# Editing a nanobody against a bacterial CENP-V/GFA domain protein

A tryptophan in a loop marked this site on a bacterial CENP-V/GFA domain-containing protein. The site also included a hydrophobic patch of cysteines and aromatic rings, and a pair of neighboring glutamates. All structures here were generated computationally, and all effects on binding were predicted from those interfaces rather than measured.

Target sequence: MSEIQGSCLCGSVNLSTAKINPHIAACHCNMCRKWGGGALLGVECNDDISFSGEENIAVYQSSQWAERGFCKQCGSHLFYRLKENNHYFIPAGIFDQSEDLLFDLQVFIEEKPEYYSFANQTKNLTGEELLAQFSSDRSQ

Starting nanobody: QLQLVESGGGLVQAGGSLRLSCTASGSTDLMGWFRQGPGKEREFVAYIWSVGGVTYYADSVKGRFTISRDNAKNTLYLQMNSLKSEDTAVYYCAAANPPPPLRVVWGKGTRVTVSS

Predicted starting complex, target first:
């Protein structure tokens, strides 16, 4: 089985993973829109992702829990990473292949500006709905 | 392990004001307040992002409550003005790091009682 591969725009950073969650989510939150100029359409990747060219990766430490990585040569946004468990949220366009990806979720929909809308049929969650999902046993 | 400690709850008369605080043991991207009134489900109050001071409020508290944070102290505040009896609840601090997968941590809560 061939690995799923991607790169930054200039090729200085490459990544690969043996498996990918094929579902694209759009995050409309304030931080994602400020970082990239629009919704972050990303794919969840677990700790099995591998990078090469890591010396060309710069990071912004957004909190003690999380960082956002980008190529310092070309500026391509490469990941949001939850540091505790190495969960990644990778912009879908970083991957070379996209035909199996399905855009079916939007989060922080209340933060989406009025100047765009996606035509896709998606599950749409507000920030409060997302936070409420973790108010029970799993947050304990 | 991120920990959240709320304080500032108490008894206050209707029309009064109260300020809640929540101190986090580390920095977070998103912080917010939820509350649970007697016999009710936990409900959203407000959240605030670490960058830009962007805030969102439940309709029931808009204009009366102000959420703010001091990132240097890892502290979240809720200024509650014009309090009503329906604001009586245990108020919970929450911290999260969106985008997905979302991780949320909760405080143990602080009680606010609004008497008429």
């Amino acid at each position: 089985m061939s690995e799923i591969q991607g790169s930054c725009l200039c090729g200085s950073v490459n990544l690969s993973t043996a498996k990918i969650n094929p579902h694209i989510a759009a995050c409309h939150c304030n931080m994602c829109r400020k970082w990239g100029g629009g919704a972050l359409l990303g794919v969840e990747c677990n700790d099995d992702i591998s990078f090469s060219g890591e010396e060309n990766i710069a990071v912004y430490q957004s909190s003690q829990w999380a960082e956002r990585g980008f190529c310092k040569q070309c500026g391509s946004h490469l990941f949001y990473r939850l540091k505790e468990n190495n969960h990644y949220f990778i912009p879908a366009g970083i991957f070379d292949q996209s035909e199996d990806l399905l855009f079916d979720l939007q989060v922080f929909i209340e933060e989406k500006p009025e100047y765009y809308s996606f035509a896709n049929q998606t599950k749409n969650l507000t920030g409060e709905e997302l936070l409420a999902q973790f108010s029970s046993d799993r947050s304990q | 392990q991120l920990q959240l400690v709320e304080s500032g709850g108490g008894l206050v008369q209707a029309g009064g004001s109260l300020r809640l605080s929540c101190t986090a043991s580390g920095s977070t991207d998103l912080m917010g307040w939820f509350r649970q009134g007697p016999g009710k489900e936990r409900e959203f109050v407000a959240y605030i992002w670490s960058v830009g001071g962007v805030t969102y409020y439940a309709d029931s508290v808009k204009g009366r409550f102000t959420i703010s944070r001091d990132n240097a102290k890892n502290t979240l505040y809720l200024q509650m003005n014009s309090l009503k009896s329906e604001d009586t609840a245990v108020y919970y601090c929450a911290a999260a790091n969106p985008p997905p997968p979302l991780r949320v941590v909760w405080g143990k809560g602080t009680r606010v009682t609004v008497s008429s």

Numbering is sequential along each chain and follows no antibody scheme. At the start, binder Leu2, Asn97 and Val105 gathered around that tryptophan, target Trp65. Binder Pro99 rested on target Cys27, Cys32, Tyr80 and Phe89, while binder Tyr47, Trp49 and Tyr56 covered the region around target Glu110 and Glu111.

## The Trp65 loop and the cysteine-lined patch

The first candidate, Asn97→Asp, was predicted to bind more tightly. Aspartate kept the hydrogen bond to target Ser63, packed against Ala66 instead of Trp65, and bonded through its backbone to Tyr80. A charged acceptor of nearly the same size may suit the serine hydroxyl better. The edit was carried forward into the best design so far.

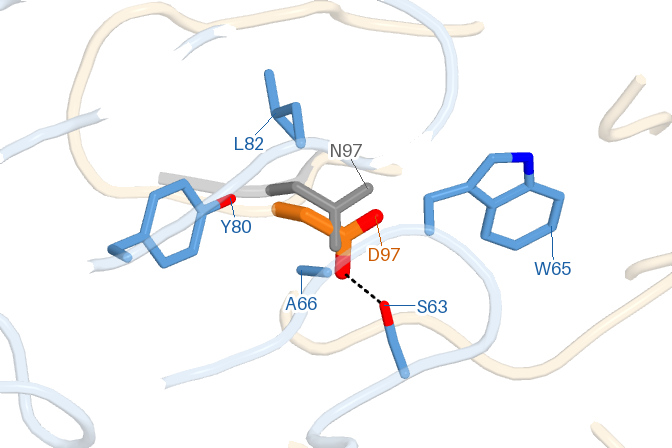
Asn97→Asp is shown with the old side chain gray, the new one orange, and target Ser63, Trp65, Ala66 and Tyr80 blue. Each close-up shows one of several predicted models, with close polar atoms joined by dashes; the text goes by what most predictions agree on, which may be fewer bonds.

The calculation strongly disfavored Ser27→Gln/Val51→Trp/Pro100→Tyr relative to the Asp97 design. Gln27 lost serine's side-chain bond to the backbone of target Gln64, and Trp51 lost a backbone bond to target Asn30. Where proline had rested on target Val107, tyrosine only grazed Phe89. Added bulk may have shifted the loops, though no single edit could be blamed.

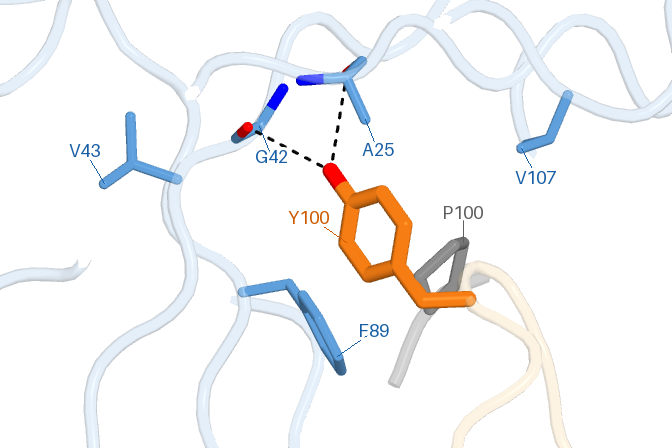
Pro100→Tyr is shown with target Phe89 and Val107.

Val54→Ile/Pro99→Phe/Pro100→Ala was predicted to bind more weakly. Ile54 touched target Asn30 as valine had, and Phe99 added target Leu40 to proline's partners. Ala100 lost target Val107, however, and binder Asp29 lost a hydrogen bond to target Ser62. Wider coverage of the patch apparently did not offset these changes.

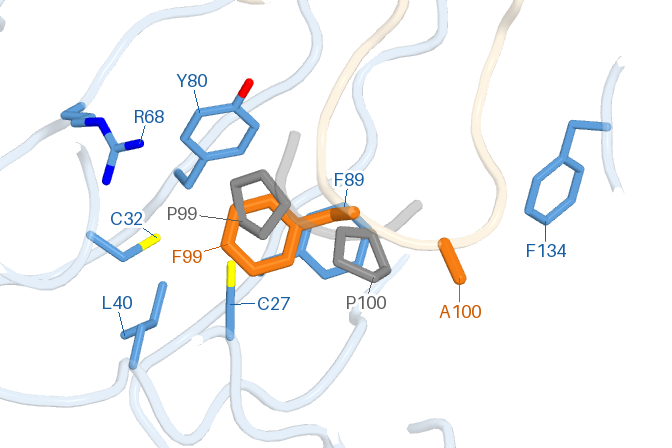
Pro99→Phe/Pro100→Ala appears with target Cys27, Cys32, Leu40, Tyr80 and Phe89.

Leu30→Ile/Val54→Ile/Pro99→Phe was predicted to be damaging. Phe99 again reached target Leu40 but left Cys32, while Ile54 stayed on target Asn30. Binder Leu30 had spanned target Phe108 and Leu131, whereas isoleucine reached only Phe108. This candidate kept binder Pro100, so its setback could not be traced to losing that proline.

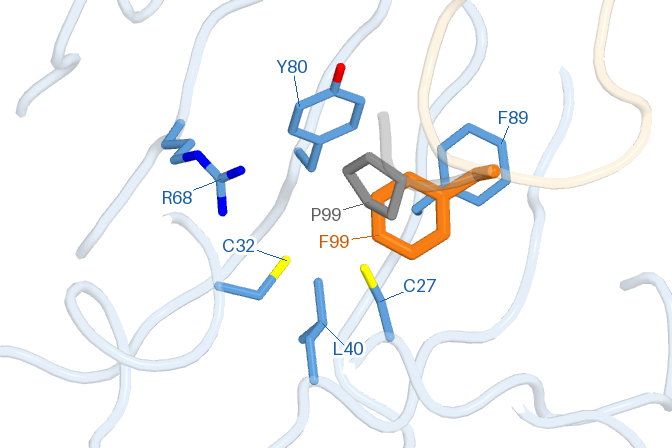
Pro99→Phe is drawn among target Cys27, Cys32, Leu40, Tyr80 and Phe89.

For Ser27→Arg/Leu30→Ile/Asp97→Met, the prediction was much weaker binding. The original residues had bonded to target Gln64, Ser63 and Tyr80 and packed against Phe108 and Leu131. The candidate could not be placed reliably on the target, leaving no new contacts to explain the result.

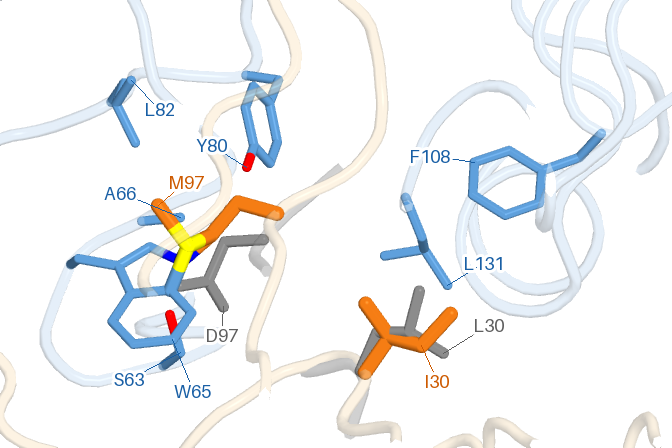
Asp97→Met/Leu30→Ile is shown with target Ser63, Tyr80, Phe108 and Leu131.

Tyr56→Ala/Asp97→Gln/Val104→Tyr was disfavored by the calculation. Alanine removed the ring that had covered target Glu110 and Glu111. Gln97 still bonded to target Ser63 and Tyr80, while Tyr104 gained a bond to the backbone of target Phe134 but left Leu131. Lost packing or the lost negative charge could have been responsible.

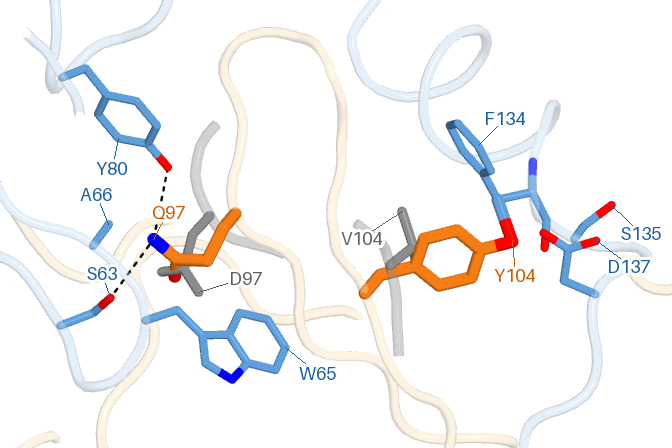
Asp97→Gln/Val104→Tyr appears with target Ser63, Trp65, Tyr80 and Phe134.

On its own, Asp29→Asn was predicted to be damaging. Aspartate had packed against target Met31 and Ser62 and hydrogen-bonded to the serine. Asparagine kept Met31 but bonded to the serine's backbone and no longer packed against it. Since the side chains are similar in size, the carboxylate probably suited this spot better than an amide.

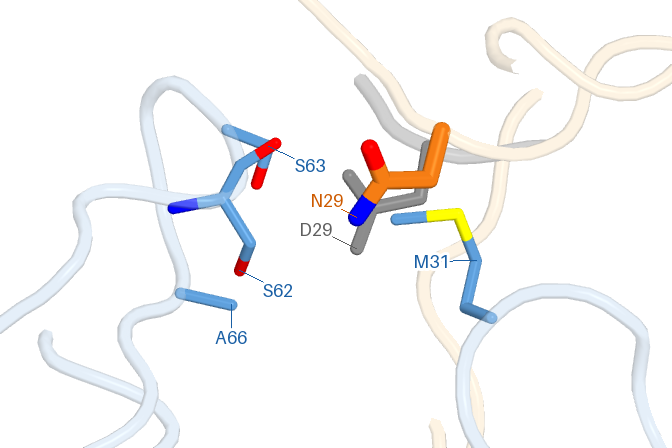
Asp29→Asn is shown beside target Met31 and Ser62.

The candidate with Pro99→Gln was predicted to bind more weakly. Glutamine retained target Cys27, Tyr80 and Phe89 but lost Cys32, and binder Asp29 lost its bond to target Ser62. Burying an amide without a hydrogen-bond partner is generally costly, which may explain its poor fit among sulfur atoms and rings.

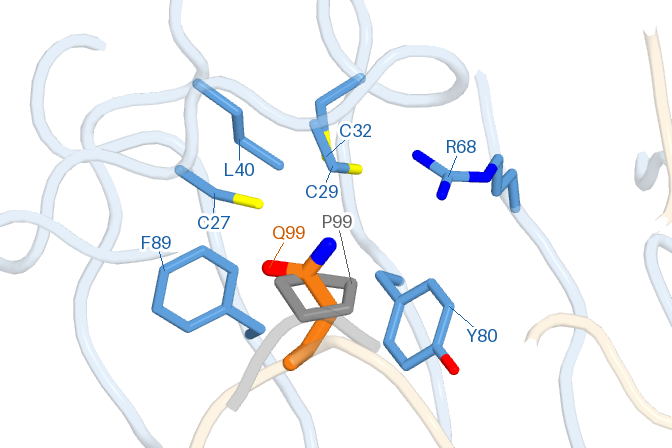
Pro99→Gln is drawn with target Cys27, Cys32, Tyr80 and Phe89.

## Around target Phe108 and the glutamate pair

The calculation disfavored Leu30→Val. Leucine had bridged target Phe108 and Leu131, while the shorter valine made no lasting contact. With no other contacts changed, the likely lesson was that this position needed reach as well as hydrophobicity, consistent with isoleucine's earlier loss of target Leu131.

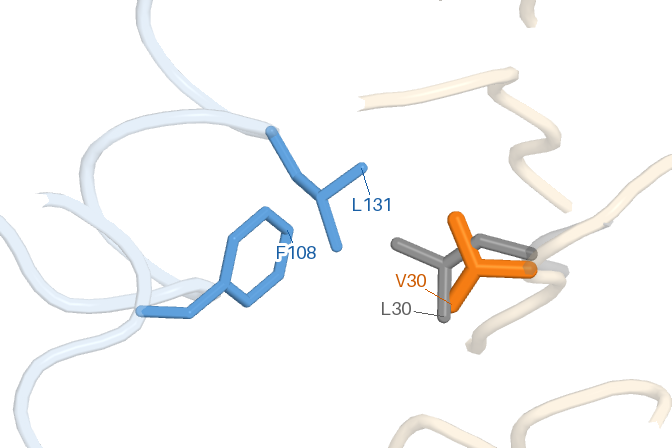
Leu30→Val is shown with target Phe108 and Leu131.

Asp29→Ser/Tyr47→Met/Trp49→Tyr was predicted to bind more weakly. Binder Tyr47 had packed against target Phe108 and hydrogen-bonded to Glu110 and Glu111, but methionine, lacking a hydroxyl, only brushed the glutamates. Ser29 lost target Ser62. Tyr49 preserved the bond to target Glu111 while giving up Cys29 and Phe108.

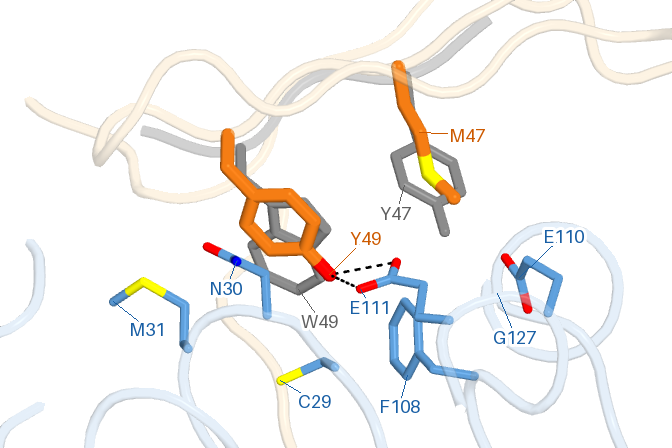
Trp49→Tyr/Tyr47→Met appears with target Asn30, Phe108, Glu110 and Glu111.

Trp49→Tyr alone was predicted to be tolerated, with essentially no change, and was not carried forward. Tyrosine lost target Phe108 but kept the Glu111 bond and added one to the backbone of Asn30. Either aromatic donor seemed adequate, which pointed to binder positions 29 and 47 as the likelier sources of the previous setback.

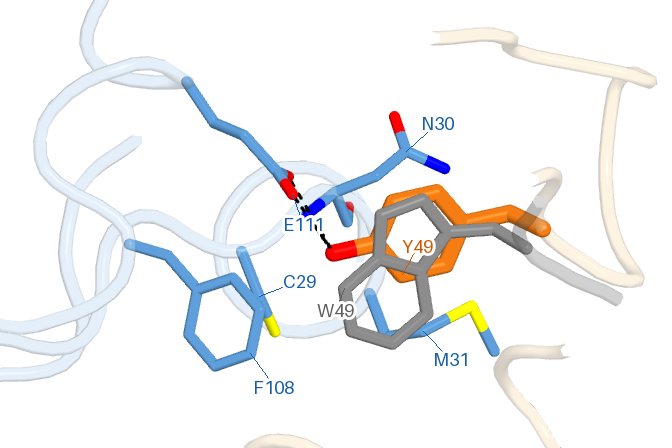
Trp49→Tyr is drawn with target Cys29, Asn30, Met31, Phe108 and Glu111.

Gly26→Asp/Leu30→Ile/Tyr56→Asn was predicted to be severely damaging. Glycine had only skimmed target Gln64 and Trp65, whereas leucine and tyrosine had packed against the Phe108 region and the glutamates. No dependable arrangement of the complex emerged, so the cause remained unresolved.

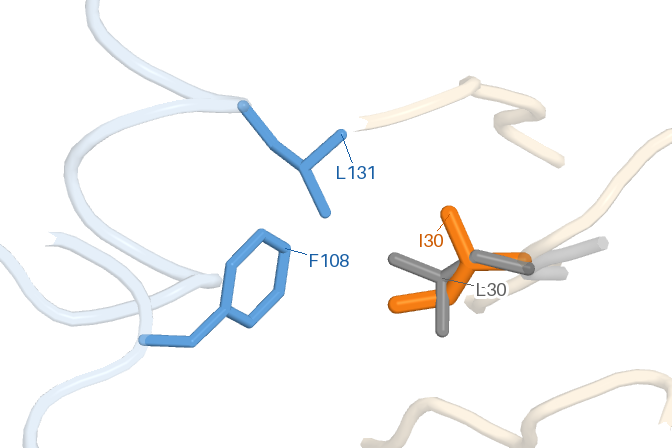
Leu30→Ile is shown beside target Phe108 and Leu131.

## The charged side chains and neighboring loops

Val51→Asp/Pro98→Gly/Pro99→Ile was predicted to be advantageous. Valine had simply packed against target Lys34, whereas aspartate formed a salt bridge with it and also bonded to Asn30. Gly98 kept a backbone bond to target Tyr80 but lost Phe108, and Ile99 held target Cys27, Tyr80 and Phe89. Charge pairing was a plausible contributor, though no edit was isolated. All three entered the best design so far.

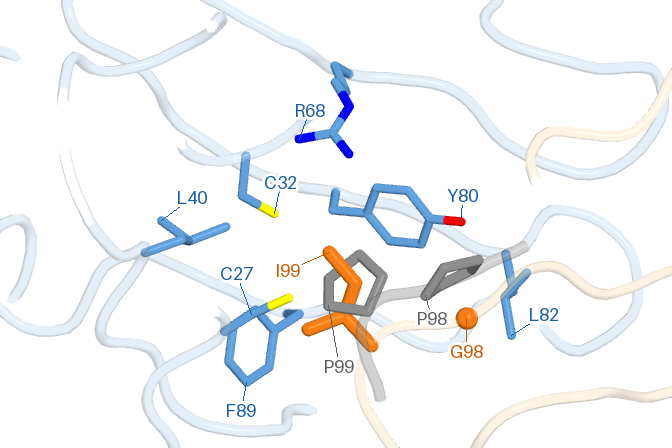
Pro99→Ile/Pro98→Gly appears with target Cys27, Cys32, Tyr80 and Phe89.

Against that design, Asp51→Glu/Val54→Ile/Asp97→Glu was predicted to bind more weakly. Glu51 bonded to target Tyr60 but abandoned Lys34 and Asn30. Glu97 lost target Ser63 and Ala66, keeping only Trp65, and Ile54 still touched target Asn30. Charge was conserved, so the longer acids may have overshot their partners.

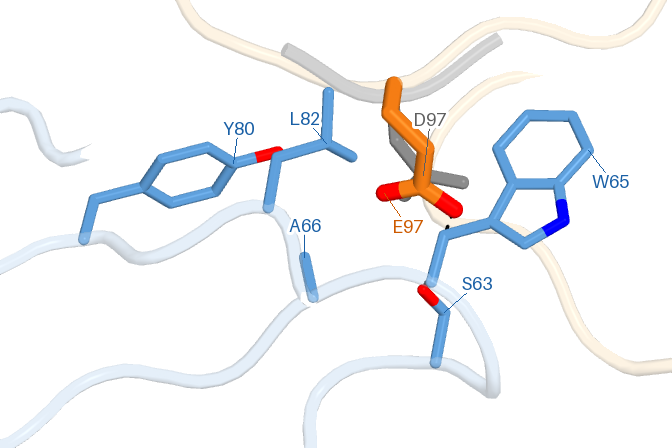
Asp97→Glu is drawn with target Ser63, Trp65 and Ala66.

Tyr47→Arg was strongly disfavored by the calculation. Arginine formed salt bridges with target Glu110 and Glu111, but tyrosine had already hydrogen-bonded to both while packing against Phe108, Gly127 and Leu131. Binder Asp29 also lost target Ser62. Complementary charge apparently could not replace a ring that combined packing with a well-placed hydroxyl.

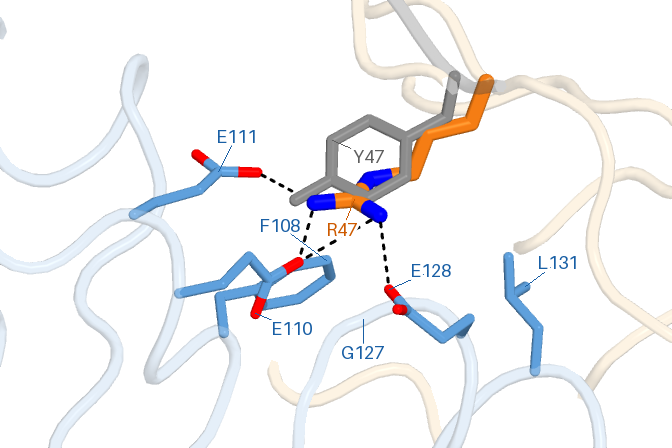
Tyr47→Arg is shown with target Phe108, Glu110, Glu111, Gly127 and Leu131.

The calculation favored Thr55→Lys/Pro100→Gly/Arg103→Lys, and these edits were kept. Binder position 55 had no stable target contact before or after, and position 100 exchanged a faint touch on target Glu44 for faint touches on Val107 and Leu130. Lys103 preserved arginine's packing on target Trp65 and salt bridge with Glu84. Binder Leu102 gained target Phe108, but the contacts did not clearly explain the improvement.

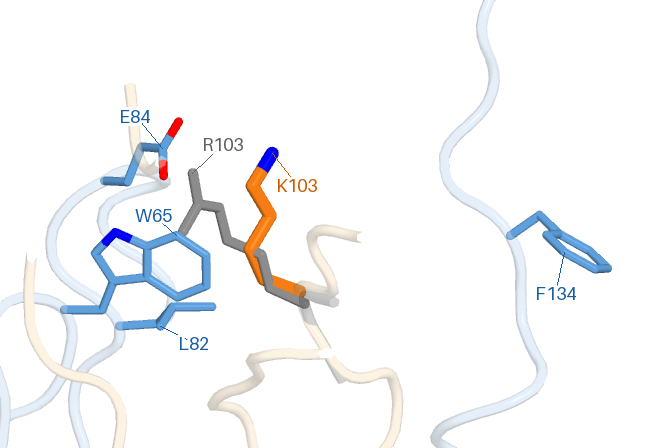
Arg103→Lys appears with target Trp65, Leu82 and Glu84.

## The whole interface

The best design overall carried Val51→Asp/Thr55→Lys/Asn97→Asp/Pro98→Gly/Pro99→Ile/Pro100→Gly/Arg103→Lys. It was predicted to bind far more tightly than the starting nanobody, and its interface was modelled with confidence.

Final sequence: QLQLVESGGGLVQAGGSLRLSCTASGSTDLMGWFRQGPGKEREFVAYIWSDGGVKYYADSVKGRFTISRDNAKNTLYLQMNSLKSEDTAVYYCAAADGIGPLKVVWGKGTRVTVSS

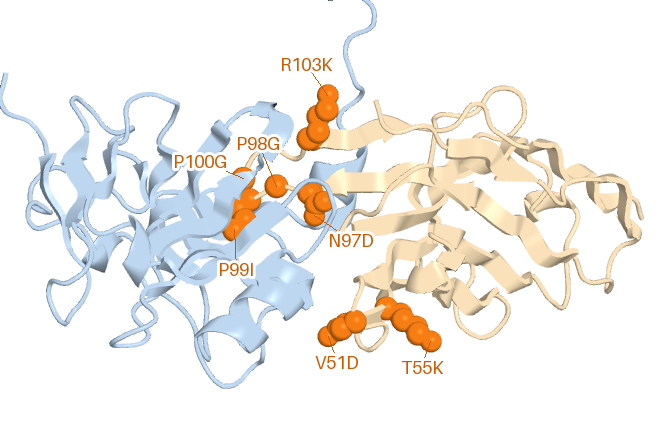
The final complex shows the target in pale blue and the binder in pale orange, with side chains that differ from the start as orange spheres.

Against this target, the predictions favored aromatic hydrogen-bond donors facing the glutamate pair: tyrosine at binder position 47, and tryptophan or tyrosine at 49. They favored leucine at binder position 30 to span target Phe108 and Leu131, and a nonpolar residue such as proline or isoleucine at 99 for the cysteine-lined patch.

The preferred polar contacts came from short acids: binder Asp29 at target Ser62, Asp97 at target Ser63 and, less certainly, Asp51 at target Lys34. The best design also retained binder Tyr56 over the glutamates and a positive residue at 103 beside target Glu84, though neither was tested alone.

The predictions argued against shortening binder Leu30, neutralizing Asp29, placing an amide at 99 or trading the Tyr47 ring for a charge. Combined edits gave more tentative warnings against lengthening the acids at binder positions 51 and 97, or putting large rings at 99 and 100.